# Mutating a nanobody against an antibiotic biosynthesis monooxygenase

The target was an antibiotic biosynthesis monooxygenase from Hyphomicrobiales.

Target sequence: MSAAKIYLDGYLDIPPDRREDVLSALPKHVELTLAEPGCLKFEVVESTEIAGRLLVSEIFVDQAAFEAHQTRNRASDWFRITAGIERHFEVREG

Starting nanobody, numbered sequentially along the chain: EVQLVESGGGLVQPGRSLTLSCAASGFTVSTWATGWYRQAPGKQRELVAAIGREIILYADSVKGRFTISRDNAKNSIYLQMNSLRPEDTALYYCAAKDAGVRVAELYWGQGTQVTVSS

Predicted starting complex, target first:
């Protein structure tokens, strides 16, 4: 039961022509992710330094919760709306 | 002190129904994110269903068969499991977190066994 937490930190750079759709979908994506009990932290904020950059910080209670989130995410509107946008994420165990 | 106590597990035949209950204390179920996870022997624990303040989530494998609900007067959440299949056999855990904090802590119940067998 004392599995290591999973931390994800990074960013994604939204092309200007996709910005409106992505930012409109973001509140629902955050709400759905925070409803997952195994998601301990989920923050997505616009960078004040780089236009179009979203900064991402996430914590999941363990590997199983992280993988459950990834499975739900792959079936989500967010995944479809953000398709093709490169993720620059680092994942570590804590 | 936050506590979650599951009940309602048992042995049932395929196609039958069970209702799992999770009695909560130390917090108000209407203000937290709560849900059910399950773990079968040799398998990774998976999210079955979750209920937040305004949103309900289900795993694809249980959509249309399972229903999560909340009773604020009893401070409890429930999982109605219909059309049970052998692959639903698992230890089912209630889990909850404070949805109002920036970095939450997850609380678990001890689990209740569901076995679906002919």

All structures and binding effects described here came from computation rather than measurement.

## E54→D and L106→I

The first mutant shortened an acidic side chain in the binder's CDR2 and moved the branch point of an aliphatic one in CDR3. E54 had been near the like charge of target E31, while L106 had rested against target P37 and V61.

The mutant came out ahead of the starting nanobody in the prediction and became the working design. D54 remained close to E31, and I106 kept the leucine's partners. Elsewhere, binder A95 replaced A50 against target P37, and binder L57 lost target A35. These contacts did not explain the gain, and neither mutation could be credited alone.

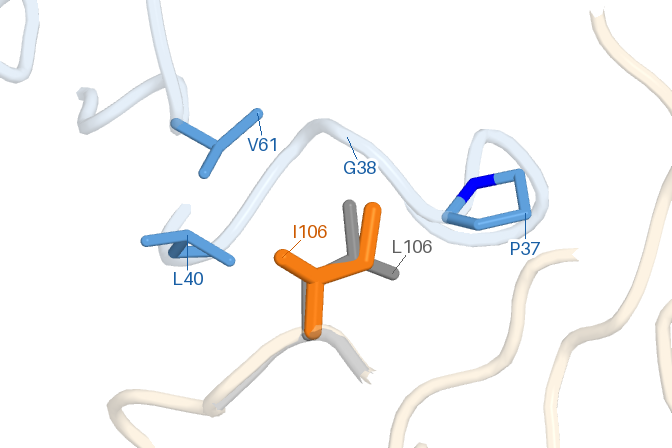
L106→I, with the old side chain in gray, the new one in orange and target P37, G38, L40 and V61 in blue. Each close-up shows one of several predicted models, with close polar atoms joined by dashes; only those that persist from model to model count as bonds in the text.

## A50→L and V103→E

In CDR2, A50, which had only grazed target A35 and P37, was enlarged to leucine. In CDR3, V103, which had leaned on target K41, became glutamate.

Predicted binding was greatly reduced, and both mutations were dropped. The complex could not be modelled reliably, so there were no new contacts to inspect. Leucine may have been too bulky for position 50, or glutamate may have replaced a nonpolar contact poorly despite the nearby positive charge.

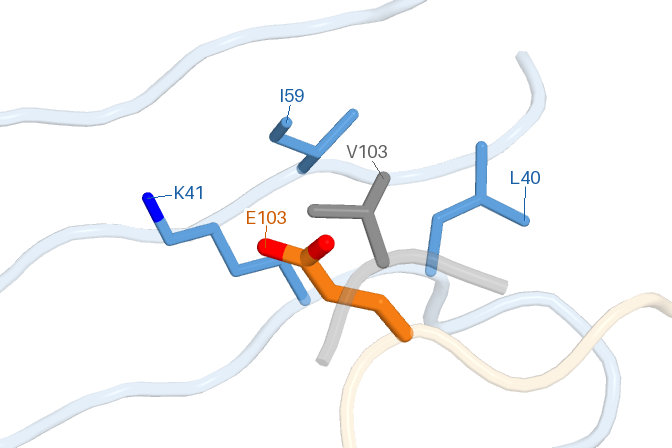
V103→E, shown with target L40, K41 and I59.

## G52→Y

This mutation put an aromatic ring where CDR2 had no side chain. G52 had made only marginal contact with A35, in a target helix.

The substitution was predicted to stabilize the complex and joined the working design. Y52 lay against target L34 and A35, and binder I55 and L57 also reached A35. Binder A50 took over from A95 at target P37, while the framework lost the Q44 hydrogen bond to target E67 and the R45 contact with target A64. Better coverage of the helix's nonpolar surface probably outweighed those losses.

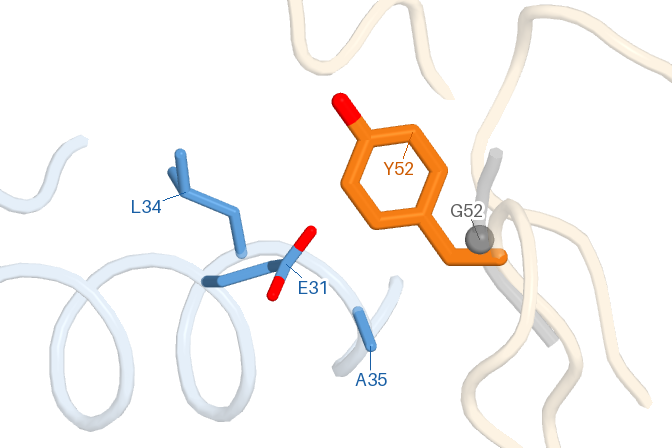
G52→Y beside target E31, L34 and A35.

## T28→S

Binder T28, in CDR1, had no persistent contact with the target. Serine removed its methyl group and kept its hydroxyl.

Predicted binding was essentially unchanged, and T28 was retained. S28 found no steady partner either, as would be expected for a conservative change outside the interface.

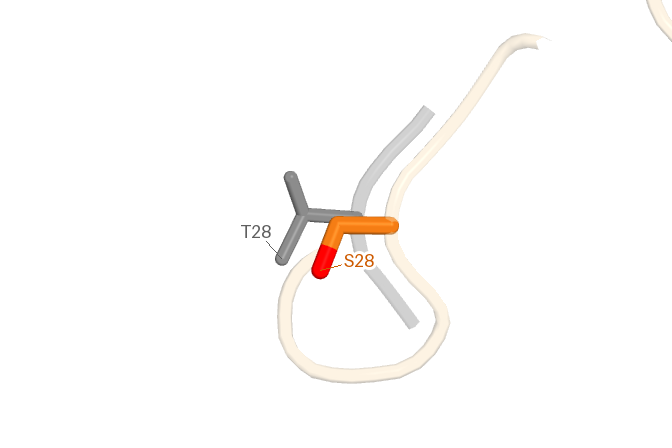
T28→S, with no target residue near enough to be drawn.

## K97→S and V103→P

Both mutations fell in CDR3. K97 had lain along target P37 and donated hydrogen bonds to the backbone of target L34, E36 and C39. V103 had contacted target K41.

This mutant scored below the working design and was set aside. S97 still touched P37 and hydrogen-bonded to its backbone, but the lysine's network was gone. P103 only brushed target L40 and I59, and binder I106 lost L40. Lysine's long chain and charged tip suit the backbone carbonyls exposed at the end of a helix, and serine was probably too short to substitute, although the proline may have shared the blame.

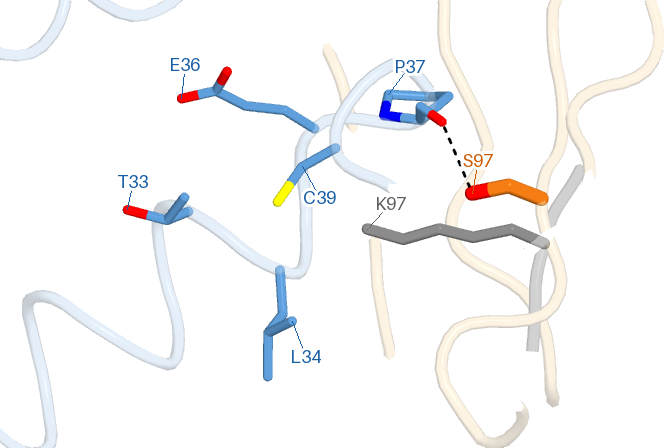
K97→S among target T33, L34, E36, P37 and C39.

## T34→I

The binder's T34, in CDR1, had been at the edge of contact with target P37. Isoleucine preserved its branched shape while making it nonpolar.

The two designs scored about level, so the working design kept threonine. I34 was just as peripheral to P37, suggesting that the added hydrocarbon had little target surface to cover.

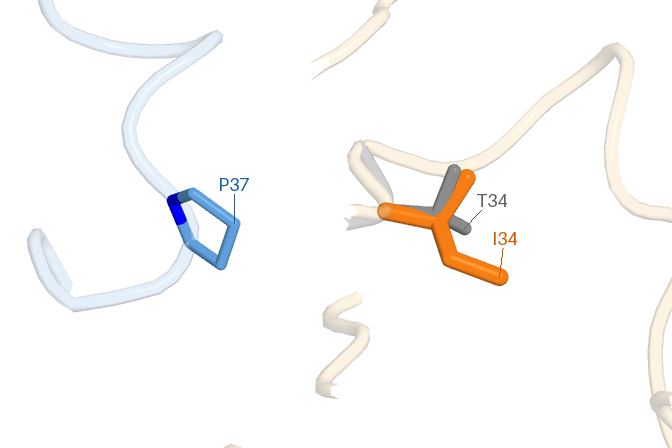
T34→I, shown with target P37.

## G35→A and K97→F

Binder G35, a CDR1 residue that had skimmed target P37, gained a methyl group. Phenylalanine replaced binder K97, which had touched P37 and hydrogen-bonded to the target backbone at L34, E36 and C39.

The result was expected to be a much weaker binder and was discarded. No dependable binding geometry emerged. A phenyl ring cannot donate the lysine's hydrogen bonds, and alanine may have crowded P37, but the two effects could not be separated.

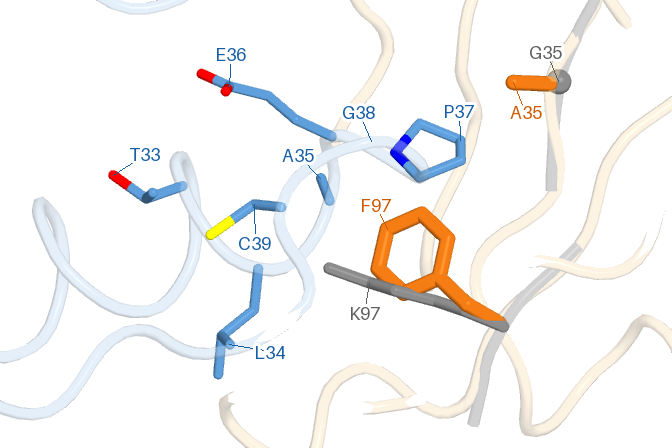
K97→F and G35→A laid onto the earlier design's pose, with target residues T33 through C39.

## A99→M and I106→S

One CDR3 side chain grew, while another became small and polar. A99 had scarcely reached target L34, and I106 had made nonpolar contacts with target P37, L40 and V61.

Predicted binding improved, and both mutations were carried forward. M99 settled against L34, while S106 kept V61 and formed a hydrogen bond to the backbone of P37. Binder Q44, R45 and L57 gained contacts with target E67, A64 and L32, respectively, although binder A50 drew away from P37 and Y52 from L34 and A35. The new hydrogen bond, the methionine contact or a better seating of the framework could each have contributed.

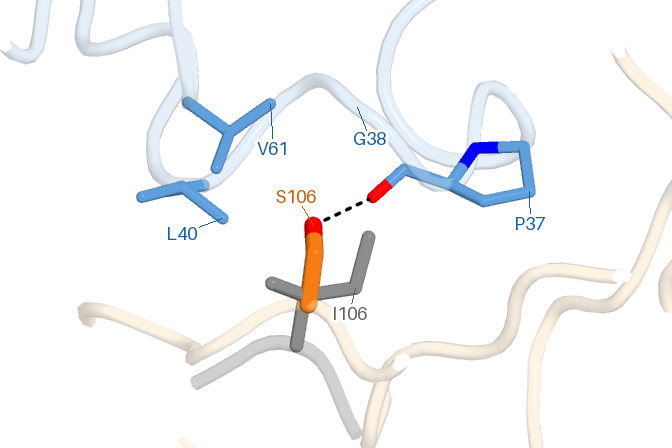
I106→S beside target P37, G38, L40 and V61.

## I55→L and S106→F

In CDR2, I55, which had rested on target E31, was exchanged for its isomer leucine. Phenylalanine replaced binder S106, which had touched target V61 and bonded to the P37 backbone.

The pair came out far behind in the prediction and was rejected. L55 kept the E31 contact. F106 spread over target P37, G38 and V61, and binder V103 and A104 gained contacts with target I59 and L40, respectively, but the serine's hydrogen bond disappeared. The added packing apparently did not repay that loss, though a cost from L55 could not be excluded.

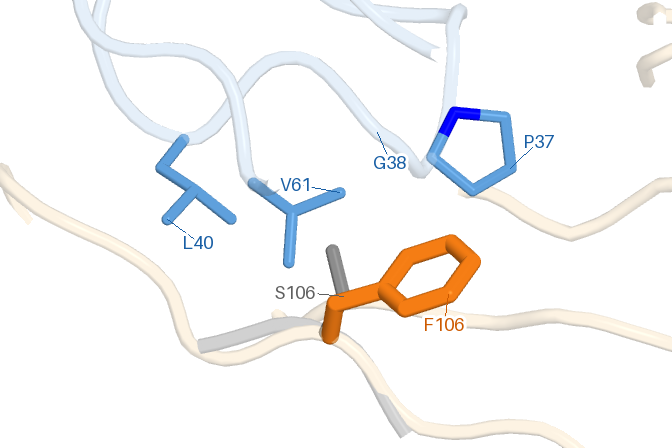
S106→F, shown with target P37, G38, L40 and V61.

## S106→I

This mutation returned binder position 106 to isoleucine while leaving M99 in place. The outgoing serine had been hydrogen-bonded to the backbone of target P37 and in contact with V61.

The reversion was predicted to destabilize the complex severely, so serine stayed. I106 touched target P37, L40 and V61 without the hydrogen bond. CDR2 regained contacts with target A35 and P37, while those recently acquired by binder Q44, R45 and L57 were lost. This single change isolated the serine's value and showed that M99 could not sustain the earlier gain without it.

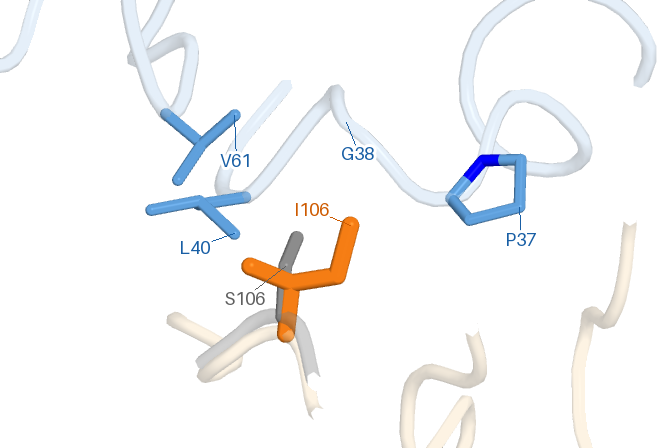
S106→I beside target P37, G38, L40 and V61.

## S106→L

Leucine, the starting residue at this binder position, next replaced the serine that had engaged target V61 and the backbone of P37.

The mutant scored below the working design and was not kept. L106 lay against P37 and V61. Binder L47 and A50 gained contact with P37, and Y52 with target A35, but binder A33 lost A35, and the Q44 and R45 contacts with target E67 and A64 again disappeared. As with isoleucine, the likely cost was a missing hydrogen bond combined with bulk that altered how the framework sat.

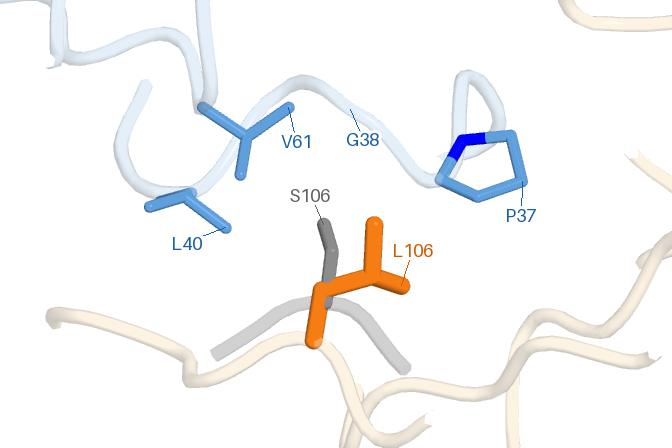
S106→L, shown with target P37, G38, L40 and V61.

## A50→Y and R102→H

Binder A50, lightly touching target A35 and P37, became tyrosine. Histidine replaced R102 in CDR3, which had lain against target E43 and formed a salt bridge with it, close to the like charge of target K41.

Predicted binding fell sharply, and the working design stood. Y50 contacted A35 and hydrogen-bonded to target E31, while H102 touched and hydrogen-bonded to K41 instead of pairing with E43. The nanobody also shifted, with its Y37 trading a backbone hydrogen bond at target G38 for one at A35. The large tyrosine may have forced this move, and losing the salt bridge probably added to the penalty.

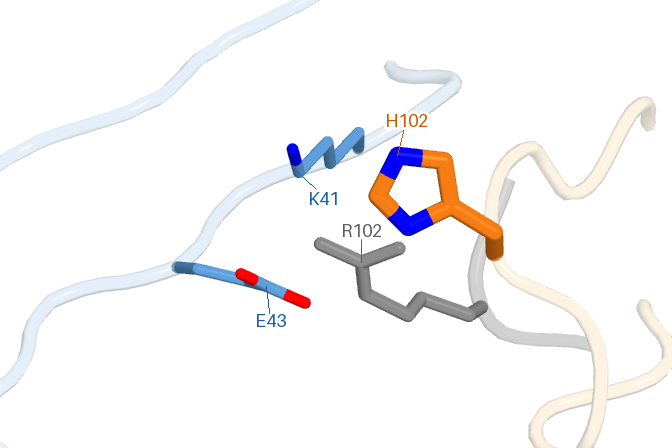
R102→H beside target K41 and E43.

## I55→M and K97→S

Flexible methionine replaced binder I55, which had contacted target E31. Serine replaced binder K97, removing the amine that had bonded to the backbone of target L34, E36 and C39.

This combination scored far below the working design and was abandoned. It could not be placed on the target with confidence. Every mutant lacking K97 had now fared poorly, which pointed to the lysine as an anchor, although each also carried a second mutation.

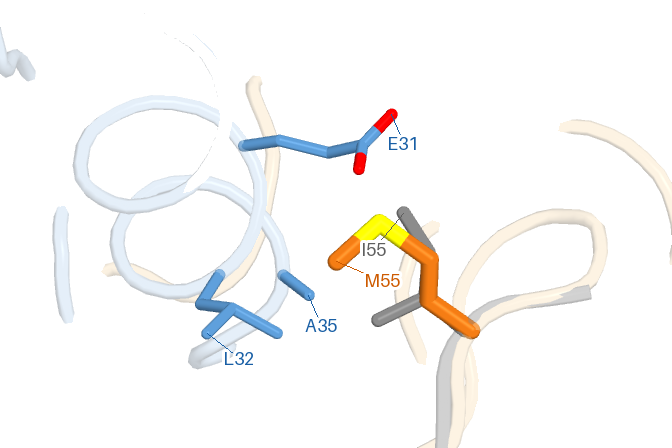
I55→M laid onto the earlier design's pose, with target E31, L32 and A35.

## R102→A

Binder R102 was trimmed to alanine. The arginine had made a salt bridge with target E43 while sitting near positively charged target K41.

The prediction put this mutant behind, and arginine was retained. A102 made only glancing contact with target L40 and K41. Binder A104 gained packing against L40, and binder Q44 lost target E67. The interaction with E43 was apparently worth more than any relief from repulsion by K41.

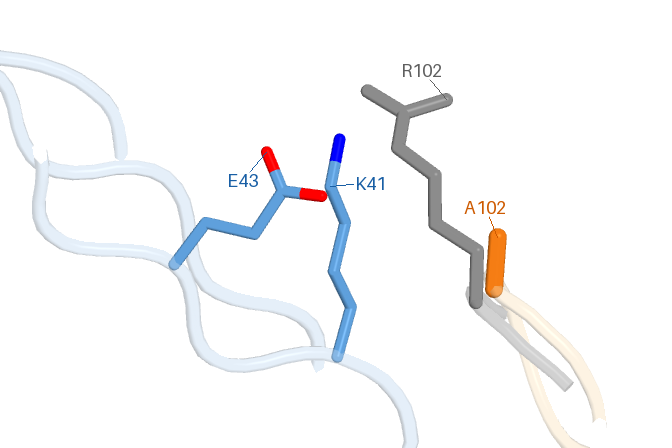
R102→A, shown with target K41 and E43.

## R102→W

The same binder arginine, the charged partner of target E43, was replaced by large, neutral tryptophan.

A weaker binder was expected from this change, and it was not adopted. W102 lay against E43 but could not form a salt bridge. Binder Y52 and A104 gained contacts with target A35 and L40, whereas S106 lost both its P37 hydrogen bond and V61, and Q44 lost E67. Together with the alanine result, this suggested that position 102 needed charge and that size alone was insufficient.

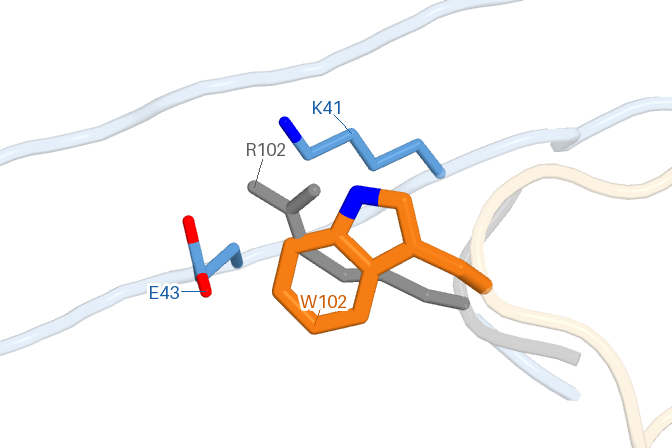
R102→W beside target K41 and E43.

## G35→Q and I55→P

Glutamine replaced binder G35, which had only just reached target P37. Proline replaced binder I55, the neighbor of target E31.

These mutations were predicted to destabilize the complex greatly, and neither was kept. No trustworthy model of the bound state resulted. Glutamine may have lacked room near P37, or proline may have distorted CDR2 by restricting its backbone.

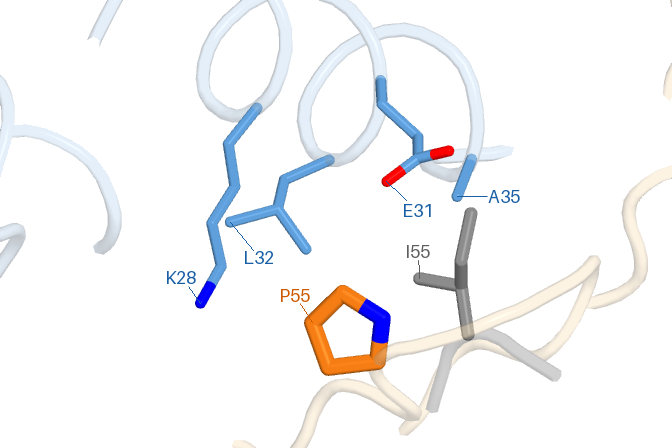
I55→P laid onto the earlier design's pose, with target K28, E31, L32 and A35.

## The design with G52→Y, E54→D, A99→M and L106→S

The best design overall was the one established by A99→M and I106→S. It came out far ahead of the starting nanobody in the prediction, and its interface was modelled with confidence.

Final sequence: EVQLVESGGGLVQPGRSLTLSCAASGFTVSTWATGWYRQAPGKQRELVAAIYRDIILYADSVKGRFTISRDNAKNSIYLQMNSLRPEDTALYYCAAKDMGVRVAESYWGQGTQVTVSS

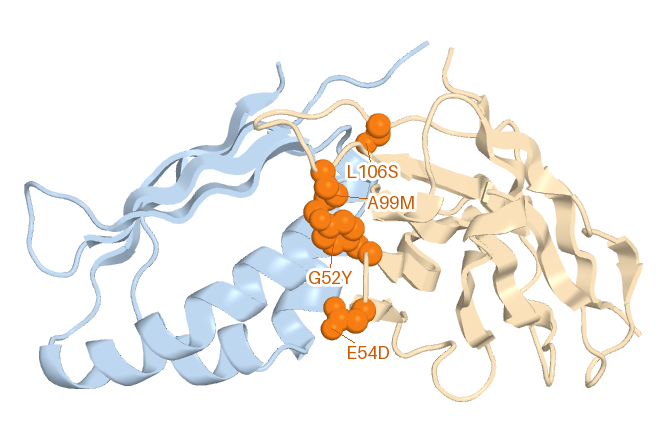
The whole final complex, with the target in pale blue, the binder in pale orange and side chains that differ from the start as orange spheres.

## What the predictions favored

The predictions favored a binder that satisfied the exposed backbone of the target from L34 to L40. This meant a long, positive lysine at binder position 97, the hydroxyl of Y37 reaching target G38, and the A104 backbone pairing with target L40. At position 106, a small hydrogen-bond donor did better than leucine or isoleucine.

Around that center, binder R102 and R45 paired with target E43 and D62, and arginine at 102 outperformed both small and large neutral replacements. Binder A33, I55, L57 and M99 supplied nonpolar cover for the target helix from E31 to A35, while A95 met target P37 and V103 met K41. Tyrosine at 52 helped when introduced, although its contacts did not persist in the final model.

The changes to avoid were hydrophobic bulk at binder position 106 and loss of the positive charge at 102. Replacing K97 or I55, enlarging G35 or A50, and putting glutamate or proline at 103 were also disfavored, though that evidence came only from double mutants.